Designing an antibody Fv against a Brevundimonas anthranilate phosphoribosyltransferase

An arginine stands out from a helix in this site, among threonines, acidic residues and small hydrophobic side chains. The target is anthranilate phosphoribosyltransferase from an unclassified Brevundimonas, and the binder is an antibody Fv. All structures and binding outcomes here come from computation, and none is measured.

Target sequence: MTDQDAQSNEPATDLSVLDRVLTAFTTAVESEEGLADTAQRLVDTLITKKDLSEAAISQALFGGDPA

Starting design: VH: QVQLVQSGAEVKKPGSSVKVSCKASGGTFNDGPVSWVRQAPGQGLEWMGWIIPSDDLANYAQKFQGRVIITADESSNTAYMELNSLKSEDTAVYYCAKNDDEDPDSLASLLNNGFQIWGQGTMVTVSS VL: DIVLTQTPLSLPVSLGDQASISCRSSQSLLDSNGNSYLHWYLQKPGQSPKLLIYKASNRASGVPDRFSGSGSGTDFTLKISRVEAEDLGVYFCSQSRPSIRYTFGAGTKLELK

The predicted pose of the binder on its target:
């Protein structure tokens, strides 16, 4: 959707498809037993920093120190 | 600013279910999350879960996983919290709450800001 | 889950006193952009909680400037420069670090001595 008027008329409700997909993904990871810390790192990488690089994703998935 | 108006107090027996409603008035949920928080008498606040109504996406606190169902009806601007298999320990005031960021950069900003708007609370009493 | 520890749990004051309440988080609440996702609420008897401070130090709309928040990462403080009668009640910290789950501290009751 590229209509400027449609997007400008919904300032608080028109979040990107990528943002919604990443939110659904990280929510699903967080709901799995033992993956809460991984989900938190994924949120920080993918959503907060908006870093989709392979290195950053690998660090979020595997860079946590197992207890 | 939107107001959150909740359904009235309920008295329930152990083993039953309760469904509390939360209606947005004077606006909409703005595609942002709506959270449910409860407070037992004389106790602190306990987050139960949230829903993003436009995506029908919910997340639950681990303690309530499997007993709580949070839903929303976008057409009526109403969110619902259903708690199953009620016990006396579930006696509490149940609140709905949301952040009201008029122009969020992302769902993360809505999920991770404080709750600016609270419903008036719904007392649920579970007793034999 | 991230545990928030508030101290003290009860804070007796006289009107006009300065009050200080601490919240310590079991994990850092700091994100990559420098925000700390720690919030403060006041709940007066018989009322819903009211947001006072969001993201450690930002006063919510309509909150008097005698309330201030400080801290970053794991250690946070709420200060009230001159306590008034309407400030009495229970203060909660809460966290929403970008993890999708929220937790609350146990509360600090601000009450008259």
């Amino acid at each position: 959707m590229t209509d400027q008027d449609a997007q400008s008329n919904e300032p608080a409700t028109d979040l990107s498809v990528l943002d919604r997909v990443l939110t659904a993904f990280t929510t699903a990871v967080e709901s799995e037993e033992g993956l809460a810390d991984t989900a938190q790192r994924l949120v920080d990488t993918l959503i907060t920093k908006k870093d989709l690089s392979e290195a950053a994703i690998s660090q979020a998935l595997f860079g946590g120190d197992p207890a | 600013q939107v107001q959150l108006v909740q359904s009235g107090a309920e008295v329930k027996k152990p083993g039953s279910s309760v469904k509390v409603s939360c209606k947005a008035s004077g606006g909409t949920f703005n595609d942002g999350p709506v959270s449910w928080v409860r407070q037992a008498p004389g106790q602190g606040l306990e987050w139960m879960g949230w829903i993003i109504p436009s995506d029908d996406l919910a997340n639950y606190a681990q303690k309530f996983q499997g007993r709580v169902i949070i839903t929303a009806d976008e057409s009526s601007n109403t969110a619902y919290m259903e708690l199953n298999s009620l016990k006396s320990e579930d006696t509490a005031v149940y609140y709905c709450a949301k952040n009201d960021d008029e122009d969020p950069d992302s769902l993360a900003s809505l999920l991770n800001n404080g709750f600016q708007i609270w419903g008036q609370g719904t007392m649920v009493t579970v007793s034999s | 889950d991230i545990v928030l520890t508030q101290t003290p749990l009860s804070l007796p004051v006289s009107l006009g006193d300065q009050a200080s309440i601490s919240c310590r988080s079991s994990q850092s609440l700091l994100d990559s952009n420098g925000n700390s996702y720690l919030h403060w609420y006041l709940q007066k008897p018989g009322q819903s909680p009211k947001l006072l401070i969001y993201k450690a130090s930002n006063r919510a709309s309509g909150v008097p400037d005698r309330f201030s928040g400080s801290g970053s990462g794991t250690d946070f403080t709420l200060k009230i420069s001159r306590v008034e009668a309407e400030d009495l009640g229970v203060y909660f910290c809460s966290q929403s670090r970008p993890s999708i789950r929220y937790t609350f501290g146990a509360g600090t009751k601000l009450e008259l001595k």

Binder residues are marked HC for the heavy chain or LC for the light chain, with numbering sequential along each chain. Every variant is built on, and compared with, the best design so far.

Problem: HC D103 in CDR-H3 grazes target A12, and LC I100 in CDR-L3 rests against target T27 and E30. What does HC D103M/LC I100T do?

Solution: The pair is predicted to be beneficial and is carried forward. HC M103 settles against target A12, while LC T100 only brushes target E30 and LC R101 loses its salt bridge there. Better nonpolar contact from methionine may outweigh those losses, but neither mutation is tested alone.

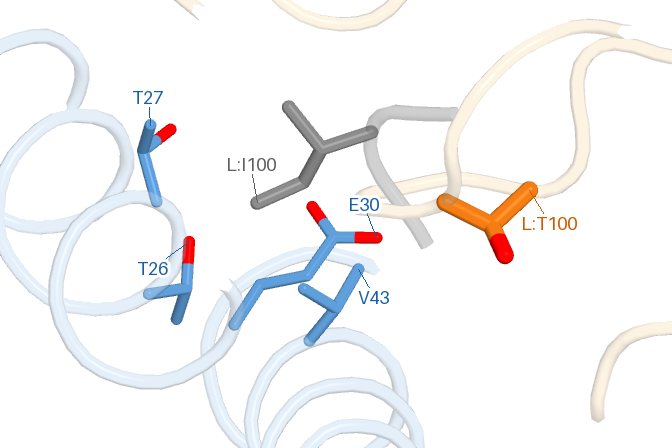
LC I100T beside target T26, T27, E30 and V43, with the old side chain gray, the new one orange and target residues blue. Only one of the repeated predictions is pictured each time, with dashes for its possible hydrogen bonds; the text goes by what most predictions agree on, which may be fewer bonds.

Problem: HC L107 in CDR-H3 lies against target L15, D19, R20 and T23, with a backbone hydrogen bond to D19. How does HC L107F fare?

Solution: It is predicted to be deleterious. The variant cannot be placed reliably, so crowding by the larger ring is only a guess.

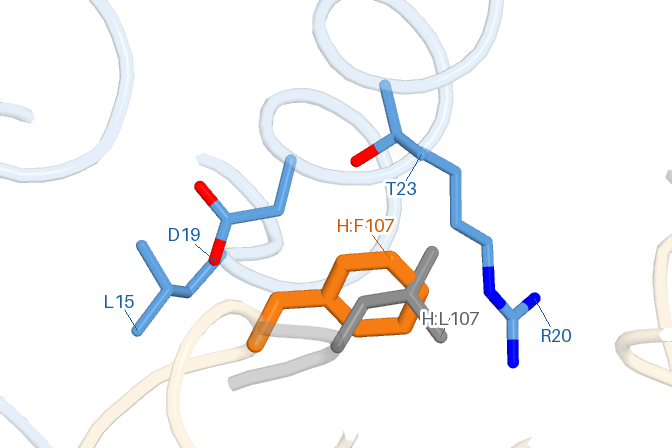
HC L107F with target L15, D19, R20 and T23.

Problem: Next to that leucine, HC A108 lightly touches target I47. What follows from HC L107D/A108G?

Solution: This variant is predicted to be severely damaging, and its binding geometry is uncertain. Aspartate might repel target D19 and glycine might loosen the loop, but their effects cannot be separated.

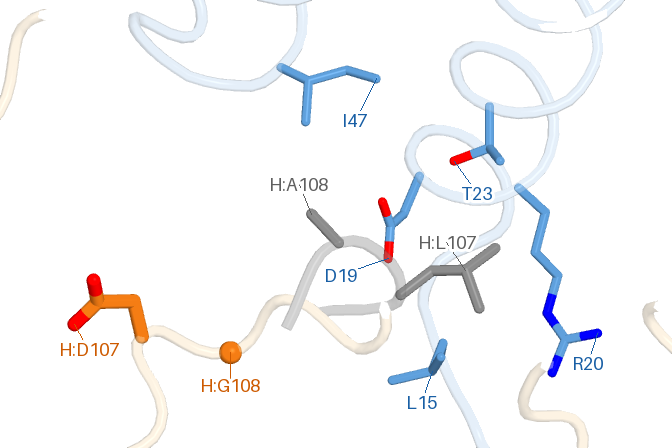
HC L107D/A108G laid onto the earlier pose, with target L15, D19, R20, T23 and I47.

Problem: LC D31 in CDR-L1 leans on target T48. What is the effect of LC D31G?

Solution: Glycine is predicted to be deleterious. No dependable structure emerges, though lost side-chain contact or a floppier loop could be responsible.

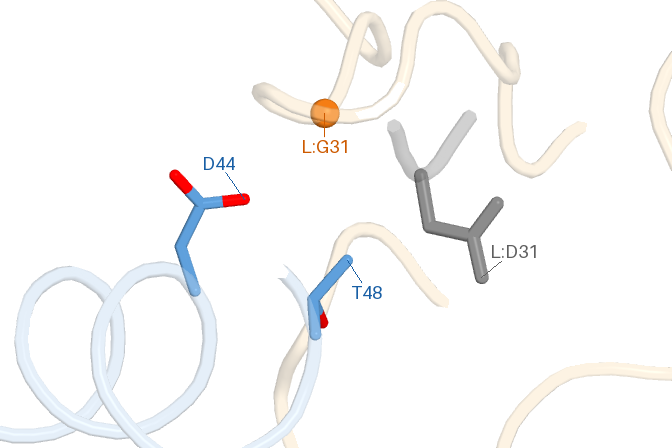
LC D31G near target D44 and T48.

Problem: LC P98 in CDR-L3 sits against target V43. What happens with LC P98F?

Solution: It is predicted to be advantageous and joins the best design so far. The binder shifts, bringing LC F98 against target E30, A36 and Q40, and HC A108 against target I47, although HC L57 leaves target T23. The ring's broader surface, or a loop freed from proline, may explain the gain.

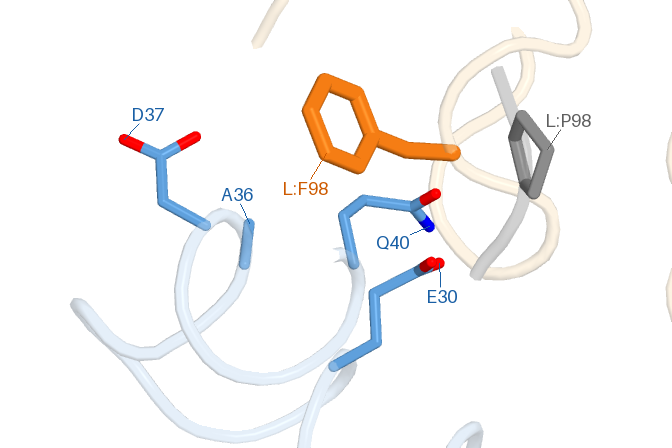
LC P98F in the new pose, with target E30, A36, D37 and Q40.

Problem: HC E102 in CDR-H3 has no lasting contact with the target. What does the charge reversal HC E102K do?

Solution: The mutation is predicted to be damaging. Lysine also makes no consistent contact, so the interface does not explain the result.

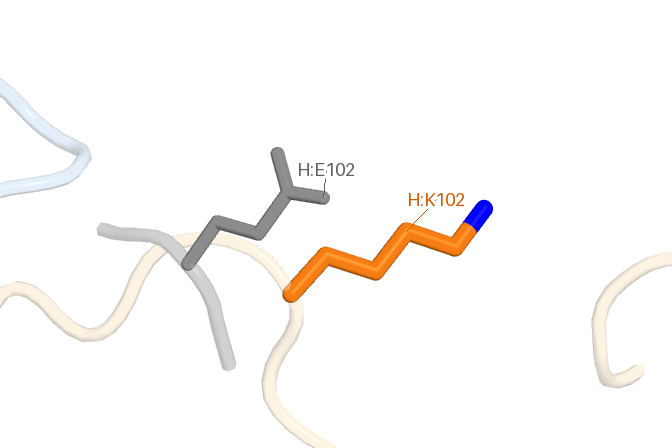
HC E102K, with no target residue close enough to draw.

Problem: HC S106 in CDR-H3 skims target L15, D19 and I47. How does HC S106N compare?

Solution: It is predicted to be neutral, and serine stays. Asparagine presses against target I47 while HC L107 loses target L15, plausibly an even trade.

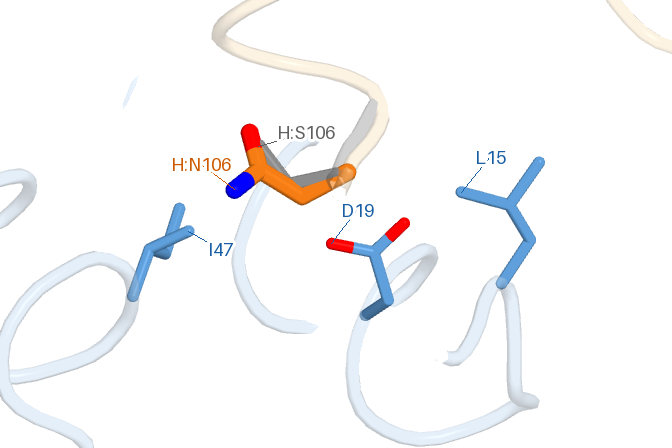
HC S106N with target L15, D19 and I47.

Problem: HC Q116 in CDR-H3 makes no stable target contact, whereas LC T100 now touches target T27, E30 and S31 and hydrogen bonds to E30. What comes of HC Q116D/LC T100F?

Solution: The combination is predicted to be beneficial, and both mutations are kept. In a shifted pose, LC F100 meets target E30, A39 and V43, and HC L57 regains target T23 and T27. HC D116 makes no stable contact, so the ring's fit to a nonpolar patch is the likelier, though unproven, cause.

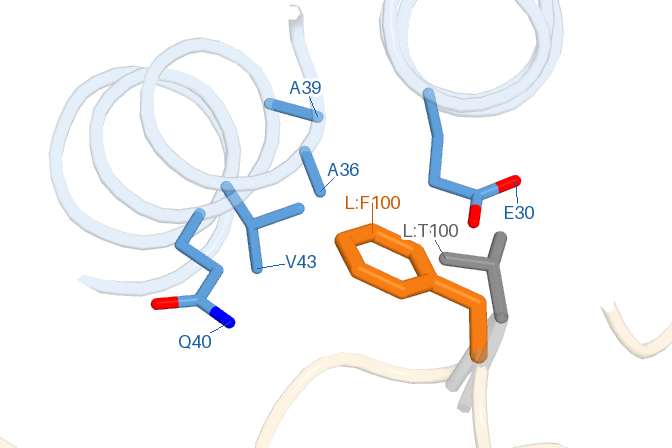
LC T100F in the new pose, with target E30, A36, A39, Q40 and V43.

Problem: HC S106 now grazes target D19, and LC F100 covers target E30, A39 and V43. What does HC S106N/LC F100T do?

Solution: It is predicted to be deleterious. HC N106 reaches target I47 and LC T100 hydrogen bonds to target E30, but the binder moves and HC L57 loses target T23 and T27. Since HC S106N alone is neutral earlier, suspicion falls on removing the ring.

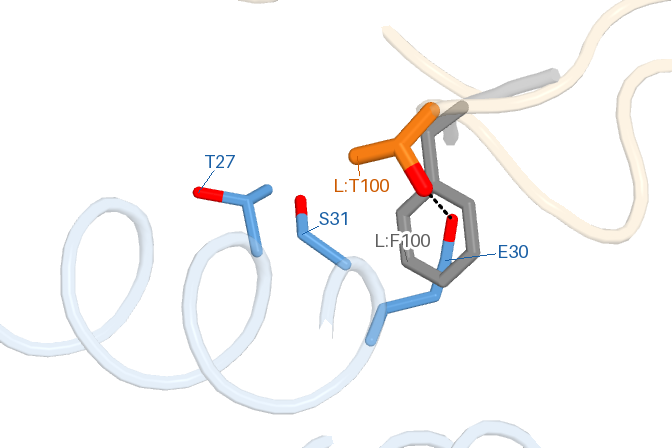
LC F100T in the new pose, with target T27, E30 and S31.

Problem: HC E102 still lacks a steady partner, and LC F100 holds the same patch. What about HC E102K/LC F100T?

Solution: This pairing is predicted to be damaging. HC K102 finds no partner, the pose shifts, and LC T100 gives up target A39 and V43 while bonding to target E30. Those hydrogen bonds seem a poor substitute for the ring's packing.

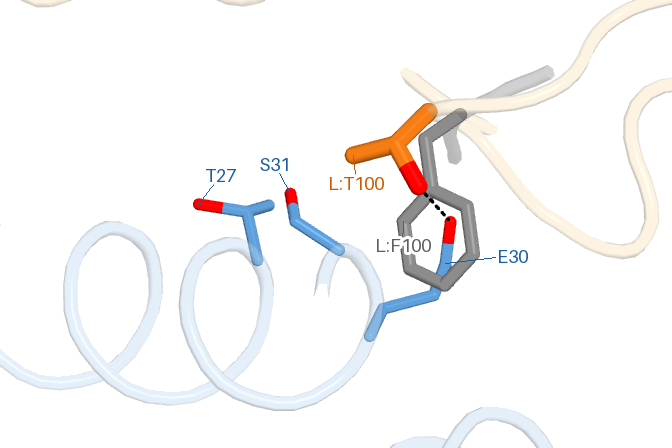
LC F100T in this variant's pose, beside target T27, E30 and S31.

Problem: With LC F100 in place, what does HC E102K alone do at this non-contacting position?

Solution: Here it is predicted to be tolerated, with no real change, and is not adopted. Lysine again engages nothing steadily. Its effect apparently depends on the background, which points to LC F100T as the previous variant's liability.

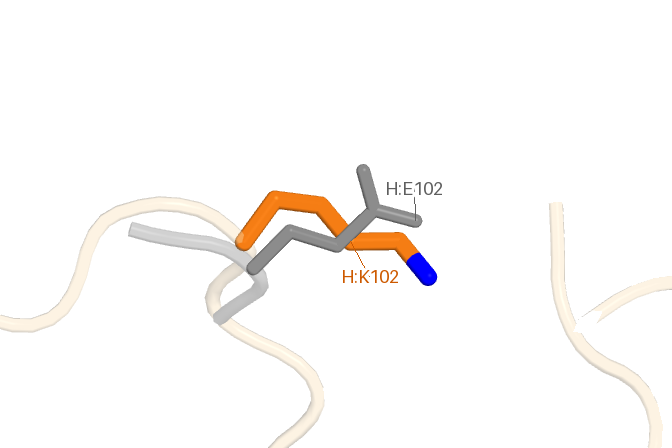
HC E102K, with no target residue within drawing range.

Problem: HC S106 brushes target D19, and LC S99 in CDR-L3 has no persistent contact. How does HC S106N/LC S99V fare?

Solution: The variant is predicted to be neutral and is set aside. LC V99 touches target V43 and makes a backbone hydrogen bond to target Q40, and LC R101 gains a salt bridge with target D37. HC N106 makes only glancing contacts. Losses at target T27 and T48 may cancel the gains.

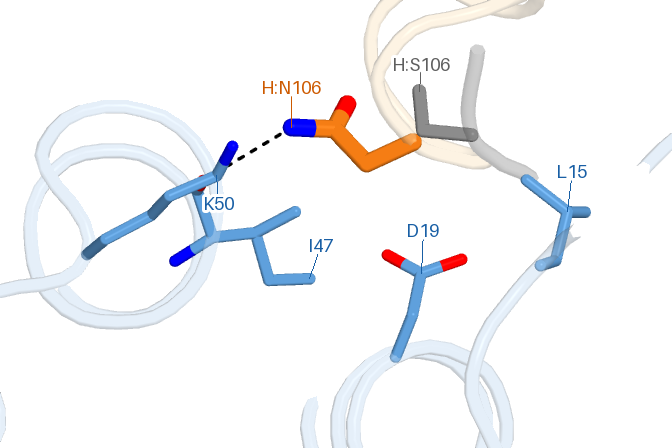
HC S106N with target L15, D19, I47 and K50.

Problem: HC L57 in CDR-H2 lies across target T23, A24 and T27, while HC M103 just reaches target E10. What results from HC L57Y/M103N?

Solution: It is predicted to be strongly deleterious. HC Y57 retains only target A24, HC N103 grazes target Q7, and HC N59 loses its hydrogen bond to target E30. Tyrosine may fit this helix face less snugly than leucine, though losing methionine could contribute.

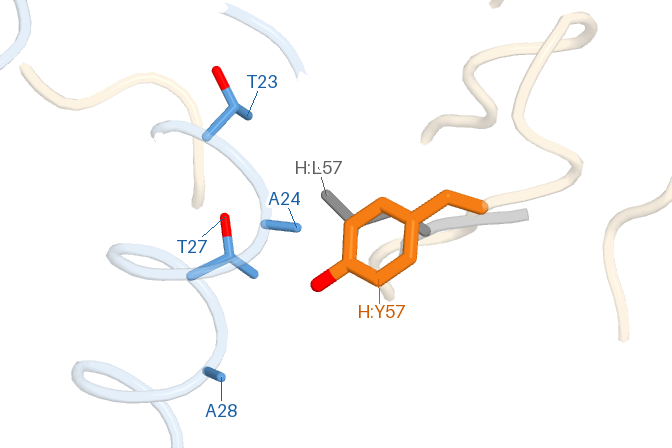
HC L57Y with target T23, A24, T27 and A28.

Problem: HC A108 sits at the edge of contact with target I47, and LC S99 has no regular partner. What does HC A108I/LC S99V do?

Solution: The pair is predicted to be advantageous and is carried forward. HC I108 nestles against target V43 and I47, the LC V99 backbone bonds to target Q40, and LC R101 switches its salt bridge from target E30 to D37. Because LC S99V brings no net gain alongside HC S106N, isoleucine's added hydrophobic contact probably matters, though it is not tested alone.

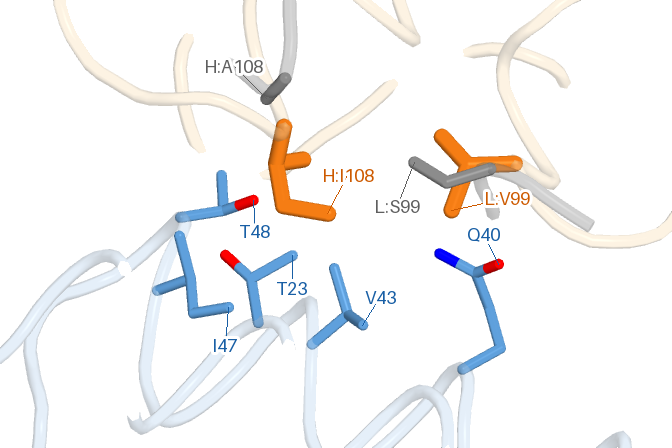
HC A108I/LC S99V with target T23, Q40, V43, I47 and T48.

Problem: LC F98 now rests on target Q40. What is the effect of LC F98R?

Solution: Arginine is predicted to be deleterious. It still touches target Q40, but LC R101 loses its salt bridge with target D37, perhaps because another positive charge unsettles the loop.

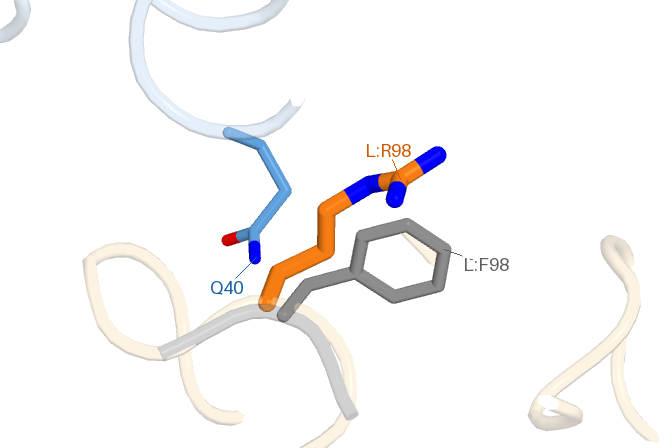
LC F98R beside target Q40.

Problem: HC P104 in CDR-H3 fits against target P11 and A12, and LC F98 against target Q40. What happens with HC P104I/LC F98W?

Solution: The variant is predicted to be highly damaging. The binder shifts, HC I104 holds no steady contact, and LC W98 moves to target D37. Packing also disappears between HC D55 and target R20, and between HC M103 and target N9. Losing proline's rigidity, adding tryptophan's bulk, or both may be responsible.

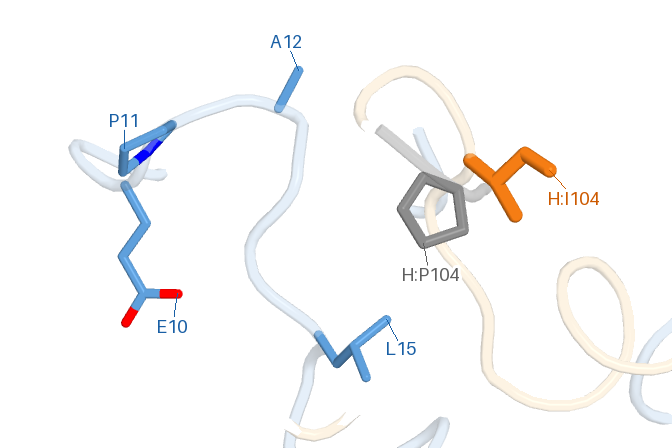
HC P104I with target E10, P11, A12 and L15.

Problem: LC F100 now spans target T26, T27, E30, A39 and V43, and LC R101 pairs with target D37. How does LC F100H/R101Y compare?

Solution: It is predicted to be severely deleterious. In an altered pose, LC H100 hydrogen bonds to target E30 and touches target S31, while LC Y101 has no lasting contact. Polar histidine seems to abandon the nonpolar patch as threonine does, and the missing salt bridge may add to the cost.

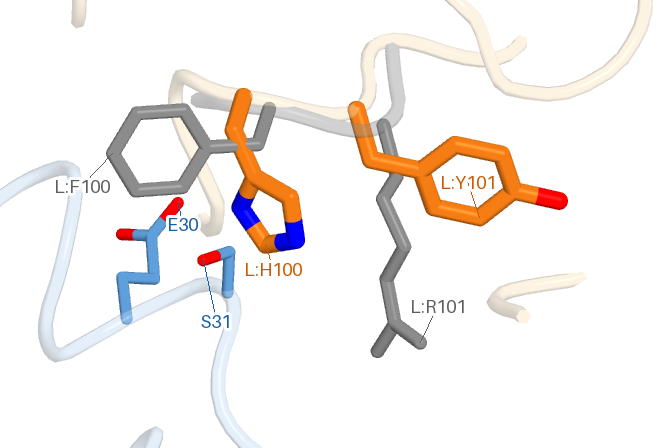
LC F100H/R101Y in the new pose, with target E30 and S31.

The best design overall carries HC D103M/A108I/Q116D and LC P98F/S99V/I100F. It is predicted to be far better than the start, and its interface is modelled with confidence.

Final design: VH: QVQLVQSGAEVKKPGSSVKVSCKASGGTFNDGPVSWVRQAPGQGLEWMGWIIPSDDLANYAQKFQGRVIITADESSNTAYMELNSLKSEDTAVYYCAKNDDEMPDSLISLLNNGFDIWGQGTMVTVSS VL: DIVLTQTPLSLPVSLGDQASISCRSSQSLLDSNGNSYLHWYLQKPGQSPKLLIYKASNRASGVPDRFSGSGSGTDFTLKISRVEAEDLGVYFCSQSRFVFRYTFGAGTKLELK

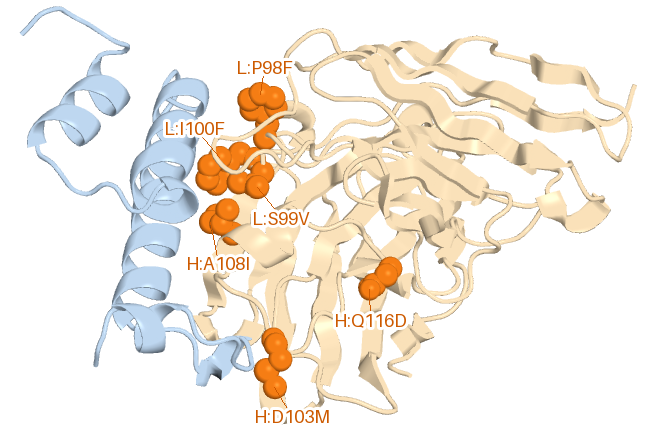
The final complex, with the target pale blue, the binder pale orange and side chains that differ from the start as orange spheres.

What does this target want from a binder? The predictions favor aliphatic side chains along its helices: HC L107 by target L15, R20 and T23, HC L57 across target T23, A24 and T27, and HC I108 on target V43 and I47. They also favor phenylalanines, with LC F100 reaching target A39 and V43 and LC F98 against target Q40, while HC M103 and P104 follow the target from N9 to A12.

Polar partners surround this core in the model: HC S54 and D55 for target R20, HC N59 for target E30, and LC R97 and R101 for target D44 and D37, respectively. The predictions disfavor phenylalanine at HC 107, arginine at LC 98 and glycine at LC 31. On the weaker evidence of paired mutations, they also argue against polar residues at LC 100, aspartate at HC 107, tyrosine at HC 57, tryptophan at LC 98, and replacing HC P104 or LC R101.